Q: A histidine sits on one of the target's helices, near a patch of hydrophobic side chains. The protein is a MerR family transcriptional regulator from Neisseriaceae, possibly just one domain, and the binder is an antibody Fv.

Target: MMNISQAAAESGLSSKQIRDYEKHGLIASAARSEAGYRRYGQADLARLRFIRHAREVGFSLPQIGQLLSLQHNPQ

Starting binder: VH: EVQLLESGGGVVQPGGSLRLSCAASGFTFSDSSMNWVRQAPGRGLEWVSAIIDDGSRIYYADSVKGRFTISRDNSKNTLYLQMNSLRAEDTAVYYCAKGPFGDFAIILIDILYYWGQGTLVTVSS VL: DIVMTQSPLSLPVTPGEPASISCRSSQSLQKSKGIDLLDWYLQKPGQSPQLLIYLVSNRFSGVPDRFSGSGSGTDFTLKISRVEAEDVGVYYCMQGLQPPWTFGQGTRLEIK

Predicted structure:
């Protein structure tokens, strides 16, 4: 499990972008530590990297939401 | 600036072999799927082969299966096409093209964002 | 294999006039709701192909806004609102939905 700064570094996103994607429902609300900090796992990181890749190729946020359903069942 | 530079084309007899290379720069090569596309003189475009970022999935057009082998060396930022048992109908300009990130290729999405200058392969007696 | 059929195959145009190119696929190119995997490429004389429009209607970097794409399912259109001399070349549609990825036959746009 990693904090938001580590997730940002590993995904190539900013912490603000990660919060925005959570707010828009592109990723699930992060689990919280006992101190209330966001925690991110490997599945969250893969999803964040997919979102970054989709943005770089020019997909809109609604299109990214549709593509993320394909990630859930890639076949 | 994305750059792709094909090399290794030339004249070869039917049944012969050639190995094409594509040197890549200006992007993270190891994150992208890569493609070969060919164009016979005076003809349209034909997709030949694709390989995802880590090389774990490879696709071929039926016309080249069993004769051509796509590969990549991510440490050298280079894409390859080994062409064996060449036929006259393989005569074409061969382009390498940058596809999407590998996680897109896994869900079977391909877009050819950047193309090289091409290298000519001529198969003739 | 998904067959891509373009029309017309030859398109002579007077400079300053609009042009329209049709591309039809033998099956739907819809990957997901609102996502159809149809791209357009331009090959100018003596050059390699270049991406023009991706995902039906999105102009690639540096492509002038006189180019637009539309369509869904099996029917797609590329439009040039006002043809310029630099637009001469062969236009190809391509389906990006499933291997083998396939191109249309090409439409040669020429100035008459």
């Amino acid at each position: 499990m990693m904090n938001i700064s580590q997730a940002a570094a590993e995904s190539g996103l900013s912490s603000k972008q990660i919060r925005d994607y959570e707010k828009h429902g592109l990723i699930a609300s992060a689990a919280r530590s006992e101190a209330g900090y966001r925690r991110y796992g490997q599945a969250d990181l893969a999803r964040l990297r997919f979102i970054r890749h989709a943005r770089e190729v020019g997909f809109s946020l609604p299109q990214i939401g549709q593509l993320l359903s394909l990630q859930h069942n890639p076949q | 600036e994305v750059q792709l530079l094909e090399s290794g084309g030339g004249v070869v007899q039917p049944g012969g072999s050639l190995r094409l290379s594509c040197a890549a720069s200006g992007f993270t090569f190891s994150d992208s799927s890569m493609n070969w596309v060919r164009q016979a003189p005076g003809r349209g475009l034909e997709w030949v082969s694709a390989i995802i970022d880590d090389g774990s999935r490879i696709y071929y057009a039926d016309s080249v299966k069993g004769r051509f082998t796509i590969s990549r060396d991510n440490s050298k930022n280079t894409l390859y096409l080994q062409m064996n048992s060449l036929r006259a109908e393989d005569t074409a300009v061969y382009y390498c093209a940058k596809g999407p990130f590998g996680d897109f290729a896994i869900i079977l999405i391909d877009i050819l964002y950047y193309w090289g200058q091409g290298t000519l392969v001529t198969v003739s007696s | 294999d998904i067959v891509m059929t373009q029309s017309p195959l030859s398109l002579p145009v007077t400079p300053g006039e609009p042009a329209s190119i049709s591309c039809r696929s033998s099956q739907s190119l819809q990957k997901s709701k609102g996502i159809d995997l149809l791209d357009w490429y331009l090959q100018k004389p003596g050059q390699s192909p270049q991406l023009l429009i991706y995902l039906v209607s999105n102009r690639f970097s540096g492509v002038p806004d006189r180019f637009s794409g539309s369509g869904s399912g099996t029917d797609f259109t590329l439009k040039i609102s006002r043809v310029e001399a630099e637009d001469v070349g062969v236009y190809y549609c391509m389906q990006g939905l499933q291997p083998p990825w396939t191109f249309g036959q090409g439409t040669r746009l020429e100035i008459k």

How do they meet?

A: All structures and outcomes here are computed predictions, not measurements. Numbering runs sequentially along each chain; binder residues are labelled heavy or light, and the rest are the target's. Heavy CDR-H3 lies against that histidine, His53, and nearby Phe50 and Val57, while the light chain reaches Phe59, Gln63, Leu67 and Leu70. Each trial is compared with the reference, the best design so far.

Q: Heavy Phe104 to Gln, light Lys31 to Ser and light Tyr54 to Val: good idea or bad for binding?

A: Bad; predicted binding drops. In the reference, heavy Phe104 spans Phe50, His53, Ala54, Val57 and Phe59, light Lys31 touches Leu70, and light Tyr54 hydrogen-bonds to Val57's backbone. The variant cannot be placed reliably, so its contacts are unknown, though a polar glutamine probably suits that greasy patch poorly.

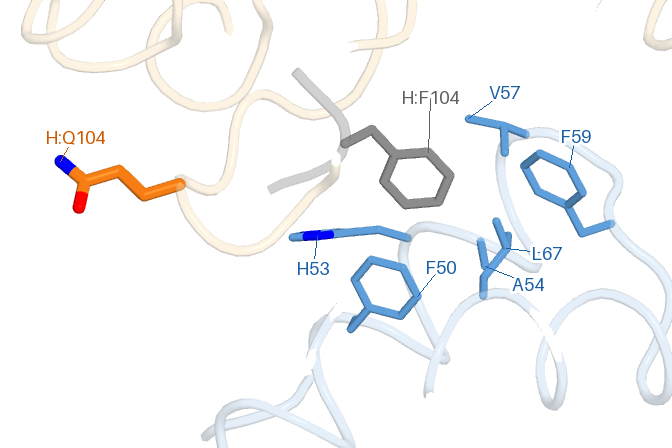
Heavy Phe104 to Gln, laid onto the earlier pose near Phe50, His53 and Phe59, with the old side chain gray, the new orange and target residues blue. The close-ups each come from a single predicted structure, whose polar contacts are dashed; the description keeps to bonds found in a majority of the models.

Q: Would a variant with heavy Tyr113 to Asn and light Leu55 to Met be preferred?

A: No; neither it nor the reference is predicted to bind better. The pose changes. Heavy Asn113 only grazes Val57, where tyrosine rested, while light Met55 keeps Phe59 and adds Leu67. Loss and gain may cancel, and the reference stays.

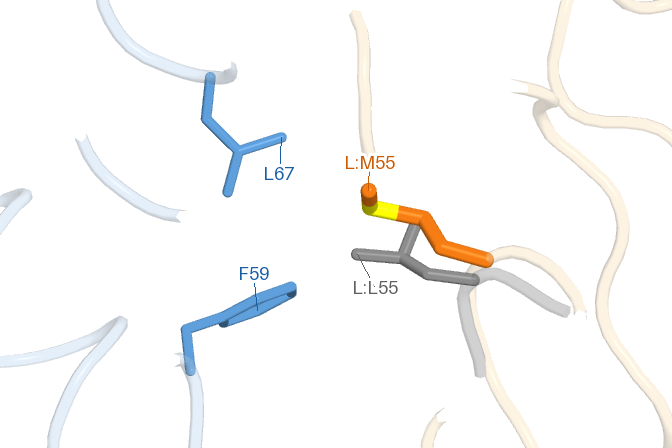
Light Leu55 to Met beside Phe59 and Leu67, with the old binder laid onto the new pose.

Q: If heavy Phe104 to Leu and heavy Ile107 to Leu were the only differences, would binding remain the same?

A: No, it is predicted to increase. Heavy Leu104 keeps Phe50, His53 and Ala54 but gives up Val57 and Phe59. Heavy Leu107 stays on Phe50 and trades Leu70 for Gln71. These hydrophobic shapes may simply fit better despite the shorter reach. Both enter the reference.

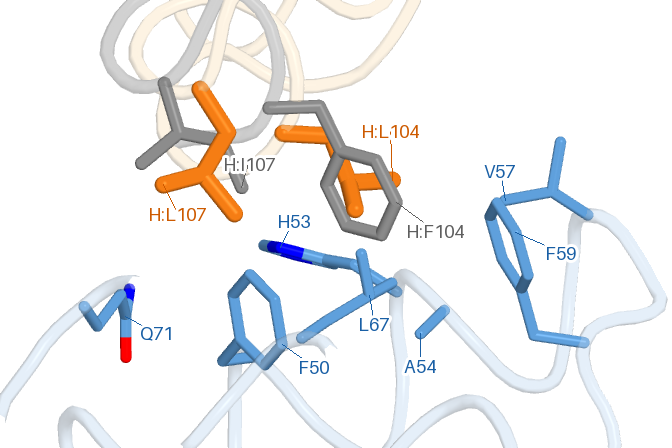
Heavy Phe104 to Leu and Ile107 to Leu among Phe50, His53, Ala54 and Gln71.

Q: I'm curious whether heavy Asp103 to Pro with light Leu97 to Ile holds the target more firmly.

A: No, less firmly, by prediction. Heavy Asp103 lies against Phe50 and hydrogen-bonds to His53; proline loses that bond and merely brushes Phe50 and Gln71. Heavy Phe101 shifts from Glu56 to Arg49, and new hydrophobic contacts elsewhere in CDR-H3 apparently fail to compensate. Light position 97 makes no steady contact either way.

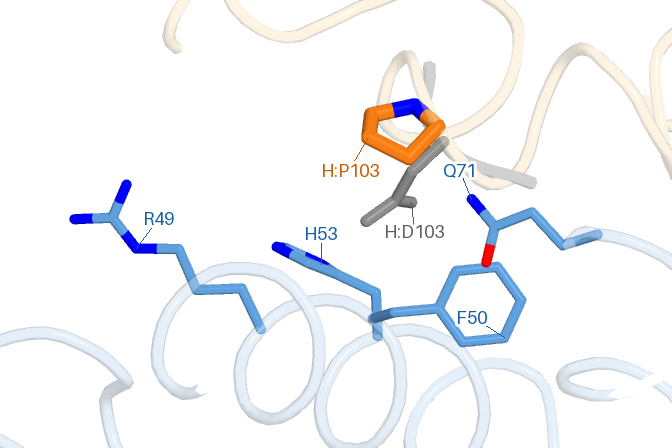
Heavy Asp103 to Pro near Phe50, His53 and Gln71.

Q: Imagine heavy Asp103 to Leu, light Ser32 to Leu and light Gly34 to Leu. How would affinity compare?

A: Predicted affinity is far lower, with no dependable pose. In the reference, light Ser32 skims Gln66 and the backbone of light Gly34 bonds to Gln63. Leucine cannot replace heavy Asp103's bond to His53, a plausible cause, but the light mutations may also contribute.

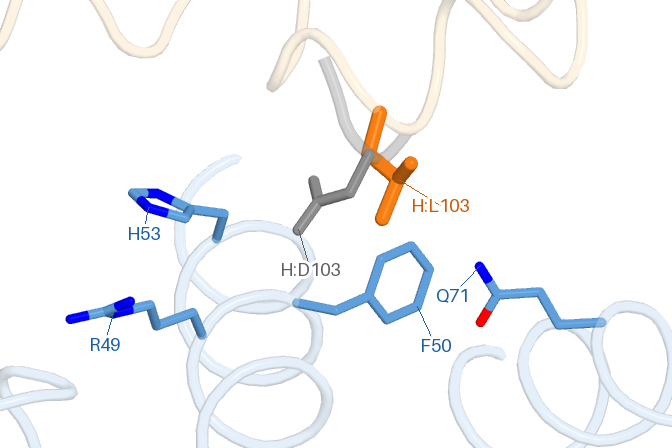
Heavy Asp103 to Leu near Phe50 and His53.

Q: Can heavy Asp31 to Glu with light Asn58 to Lys be regarded as beneficial?

A: Yes, the prediction improves. Light Asn58 in CDR-L2 hardly reaches Gly58, whereas the longer lysine rests against it and hydrogen-bonds to its backbone. Light Ser32 and the backbone of light Lys33 also gain bonds to Gln66, though heavy Tyr113 loosens from Val57. Heavy position 31 has no steady contact, making lysine the likelier contributor. Both carry forward.

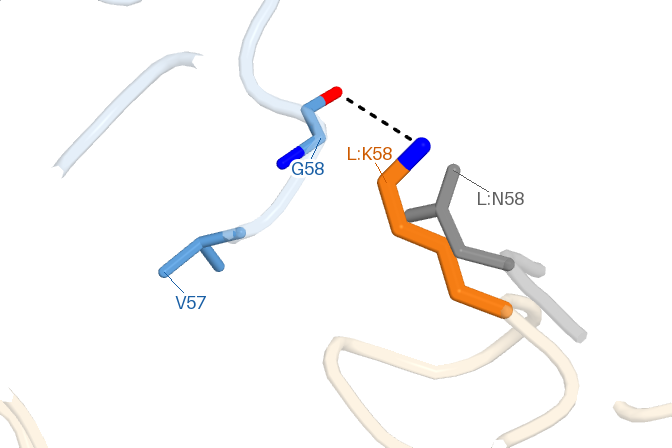
Light Asn58 to Lys beside Val57 and Gly58.

Q: Heavy Phe101 to Tyr, light Ser32 to Leu and light Gly34 to Asp: good idea or bad?

A: Good; predicted affinity rises. Heavy Tyr101 keeps the ring against His53 and Glu56 and adds a hydrogen bond to Glu56, presumably through its hydroxyl. Light Leu32 exchanges serine's bond to Gln66 for nonpolar contact with Gln66 and Leu67. Light Asp34 preserves the backbone bond to Gln63. All three join the reference, with credit unassigned.

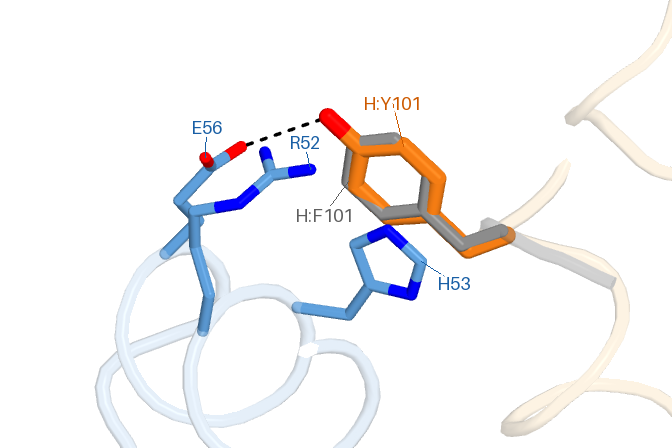
Heavy Phe101 to Tyr beside Arg52, His53 and Glu56.

Q: Would heavy Ser32 to Tyr with heavy Asp103 to Pro be preferred?

A: No, the reference is predicted to bind better. Heavy Tyr32 in CDR-H1 gains only a faint touch on His53. Proline keeps Phe50 but loses His53, while heavy Tyr101 leaves Glu56 and heavy Leu104 leaves His53. The aspartate may position its neighbours too.

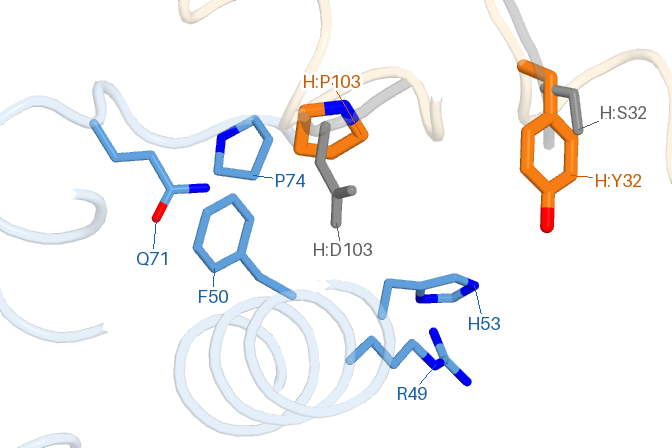
Heavy Asp103 to Pro and Ser32 to Tyr near Phe50 and His53.

Q: With only heavy Arg57 to Lys and heavy Asp103 to Pro, would binding remain the same?

A: No, it is expected to decrease. Heavy position 57 in CDR-H2 has no steady contact in either form. Proline again lacks the His53 bond, heavy Leu104 slips off His53, and heavy Tyr101 trades Glu56 for Arg49. The recurring losses point toward proline.

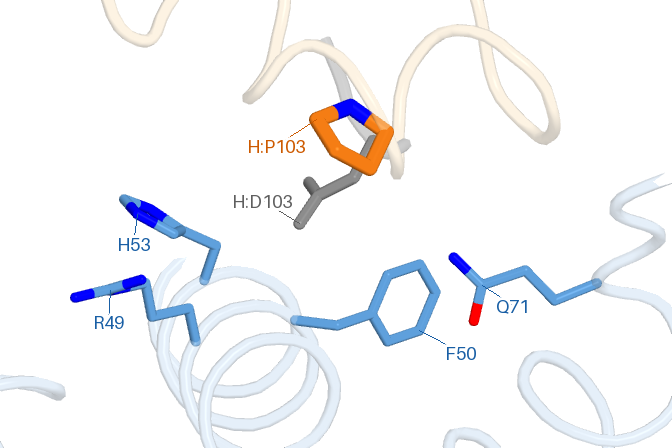
Heavy Asp103 to Pro beside Arg49, Phe50 and His53.

Q: Do heavy Asp103 to Gly, heavy Leu104 to Phe and light Leu32 to Ser leave the target bound more firmly?

A: No, less firmly in the model. Heavy Phe104 regains Val57 and Phe59, and light Ser32 recovers its Gln66 bond while losing Leu67. But glycine has no side chain for His53, and heavy Tyr101 leaves Glu56 for Phe50. Losing the aspartate without introducing proline also accompanies a drop, though the reversions blur the cause.

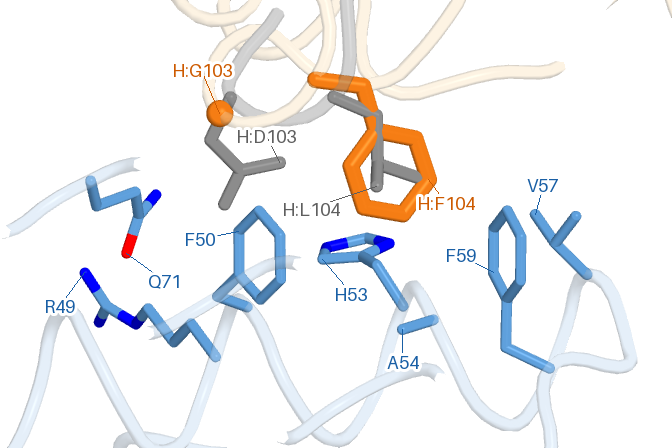
Heavy Leu104 to Phe and Asp103 to Gly around Phe50, His53, Val57 and Phe59.

Q: Imagine just heavy Asp103 to Pro and heavy Asp110 to Asn. How would affinity compare?

A: Predicted affinity is lower. Heavy position 110 makes no steady contact, charged or neutral. Proline retains only Phe50, and once more heavy Tyr101 loses Glu56 and heavy Leu104 loses His53, strengthening the inference that heavy Asp103 organizes this stretch.

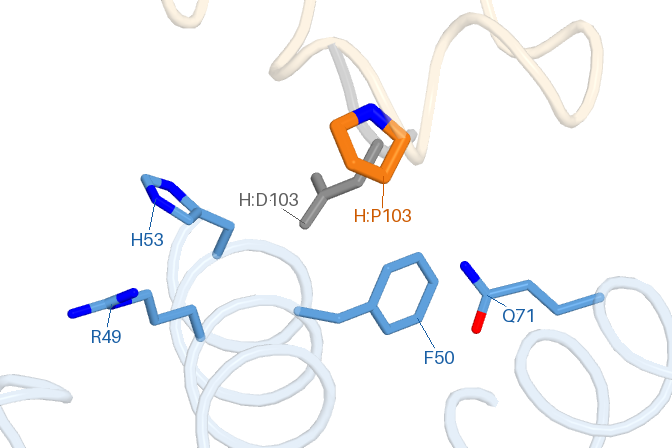
Heavy Asp103 to Pro with Phe50 and His53.

Q: Can heavy Tyr101 to Lys, light Asp34 to Tyr and light Ile35 to Val be considered beneficial?

A: No, they are predicted to be strongly detrimental. Heavy Lys101 still touches His53 and forms a salt bridge with Glu56, but sits close to the likewise positive Arg52, which may offset the attraction. Light Tyr34 loses the backbone bond to Gln63, and the shorter light Val35 keeps Phe59 and Gln63 but misses Leu67.

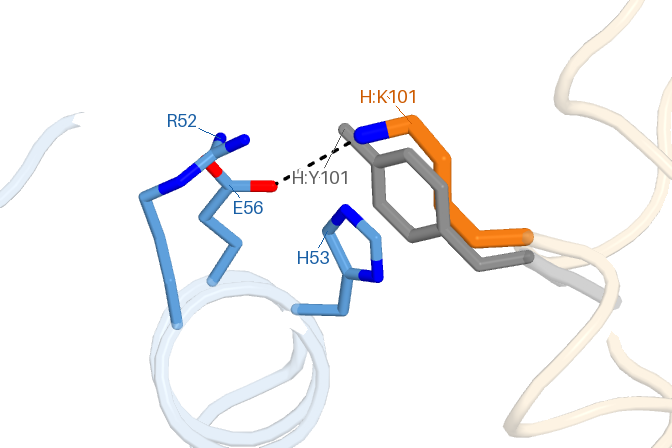
Heavy Tyr101 to Lys near Arg52, His53 and Glu56.

Q: Heavy Tyr101 to Gln, heavy Ile109 to Thr and light Tyr54 to Leu: good or bad?

A: Bad; predicted binding falls sharply. Heavy Gln101 keeps His53 but loses Glu56, and heavy Asp103 disengages from Phe50 and His53. Heavy Thr109 drops isoleucine's faint contacts with Phe59 and Leu67, which heavy Leu108 picks up. In the framework, light Leu54 lacks the hydroxyl to bond with Val57's backbone. Both chains thus lose polar anchors.

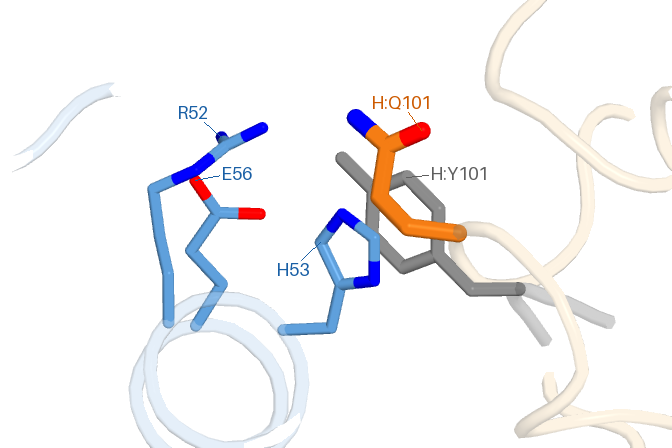
Heavy Tyr101 to Gln beside His53 and Glu56.

Q: Would heavy Ser32 to Tyr, heavy Tyr113 to Phe and light Trp101 to Tyr be preferred?

A: Yes, this variant is predicted to bind better and becomes the reference. The contacts do not explain why: heavy position 113 grazes Val57 before and after, and the others have no steady contact. Heavy Tyr32's presence here further suggests that proline caused the earlier drop when they were paired.

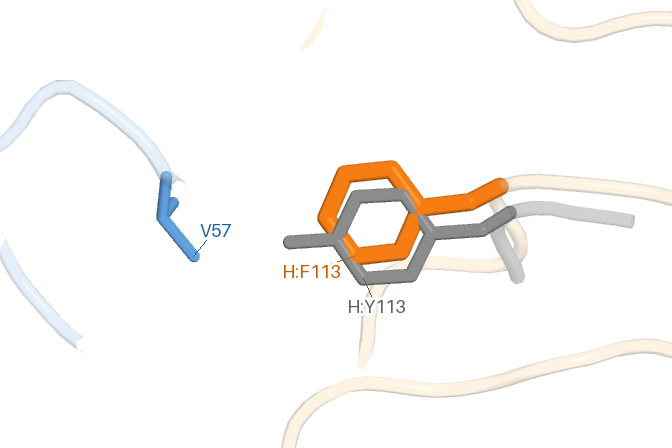
Heavy Tyr113 to Phe beside Val57.

Q: With heavy Ile111 to Asn, light Lys31 to Arg and light Ile35 to Trp, would binding remain the same?

A: No, a large decrease is predicted. Heavy position 111 still just skims Val57, and light Arg31 meets Leu70 more fully than lysine. Light Trp35 keeps Phe59 and Leu67 but loses Gln63, and light Leu32 comes off Leu67. The bulky ring may crowd CDR-L1, though it is not tested alone.

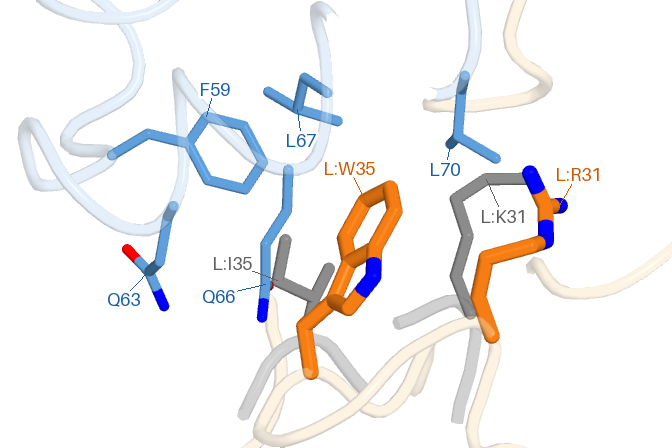
Light Ile35 to Trp and Lys31 to Arg near Phe59, Gln63, Leu67 and Leu70.

Q: I wonder whether heavy Leu107 to His with light Leu32 to His holds the target more firmly.

A: No, much less firmly, as modelled. Heavy His107 keeps Phe50 but loses Leu70 and Gln71, both reached by leucine in this reference. Light His32 keeps Gln66 and Leu70 but loses Leu67, and light Lys33's backbone bond to Gln66 disappears. Polar rings seem poor substitutes on this leucine-rich face.

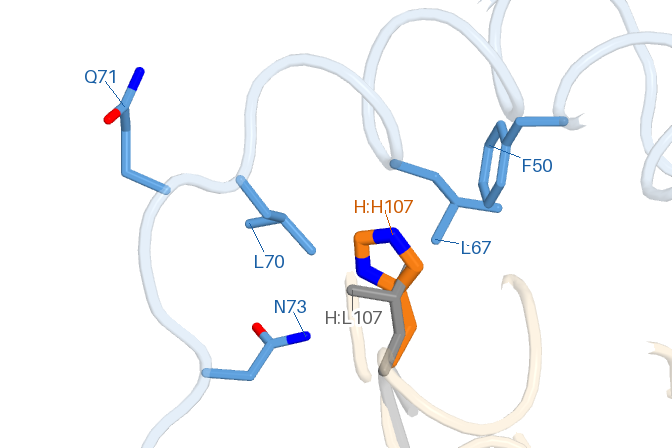
Heavy Leu107 to His near Phe50, Leu70 and Gln71.

Q: Imagine heavy Leu104 to Ile, light Lys31 to Arg and light Leu32 to Phe. How would affinity compare?

A: It is expected to be lower. Heavy Ile104 touches the same residues as leucine, and light Arg31 again settles against Leu70. Light Phe32 keeps Gln66 and Leu70 but misses Leu67, hinting that shape matters here as well as hydrophobicity.

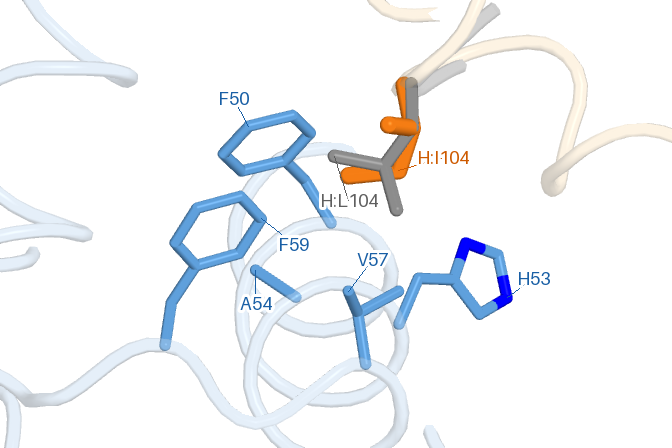
Heavy Leu104 to Ile beside Phe50, His53 and Ala54.

Q: Can heavy Tyr101 to Phe with heavy Asp103 to Gly be regarded as beneficial?

A: No, it is predicted to be detrimental. These remove the groups that bond to Glu56 and His53. Heavy Phe101 stays on His53 but moves from Glu56 to Phe50, glycine only brushes Phe50, and heavy Leu104 drifts from His53 and Ala54 to Phe59.

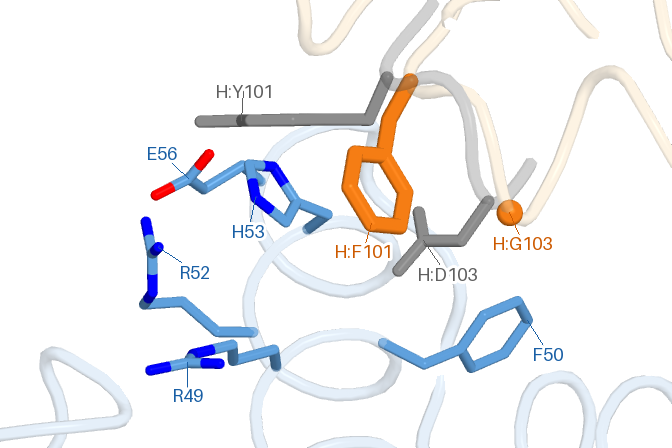
Heavy Tyr101 to Phe and Asp103 to Gly around Phe50, His53 and Glu56.

Q: Which design is best overall?

A: The current reference, predicted to bind far better than the start, with a confidently modelled interface. It carries heavy Glu31, Tyr32, Tyr101, Leu104, Leu107 and Phe113, and light Leu32, Asp34, Lys58 and Tyr101.

Its sequence: VH: EVQLLESGGGVVQPGGSLRLSCAASGFTFSEYSMNWVRQAPGRGLEWVSAIIDDGSRIYYADSVKGRFTISRDNSKNTLYLQMNSLRAEDTAVYYCAKGPYGDLAILLIDILFYWGQGTLVTVSS VL: DIVMTQSPLSLPVTPGEPASISCRSSQSLQKLKDIDLLDWYLQKPGQSPQLLIYLVSKRFSGVPDRFSGSGSGTDFTLKISRVEAEDVGVYYCMQGLQPPYTFGQGTRLEIK

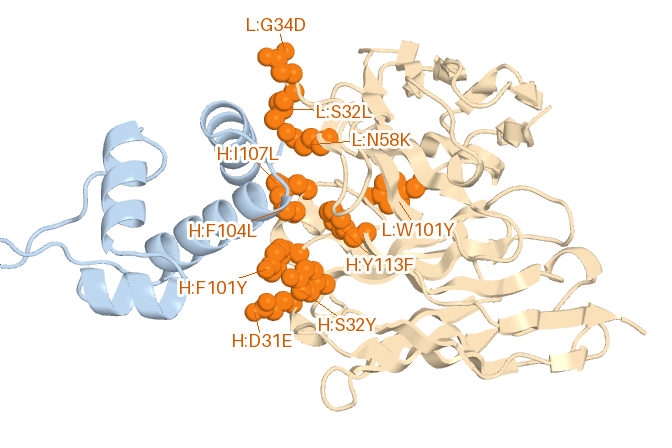
The whole final complex, target pale blue and binder pale orange, with side chains that differ from the start as orange spheres.

Q: What does this target want from a binder?

A: The predictions favor hydrophobic contact held in place by hydrogen bonds. In CDR-H3, that means heavy Asp103 bonding to His53, heavy Tyr101 bonding to Glu56, and leucines at heavy 104 and 107 around Phe50. Light Leu32, Ile35 and Leu55 cover the surface formed by Phe59, Leu67 and Leu70. Light Tyr54 and Lys58 bond to the backbone of Val57 and Gly58, while the backbone of light Lys33 and Asp34 engages Gln66 and Gln63.

Since mutations come in groups, individual blame is inferred. The most consistent warning is against replacing heavy Asp103. The predictions also disfavor variants with positive charge at heavy 101 near Arg52, polar residues at heavy 104 or 107, rings at light 32 or 35, or no tyrosine at light 54.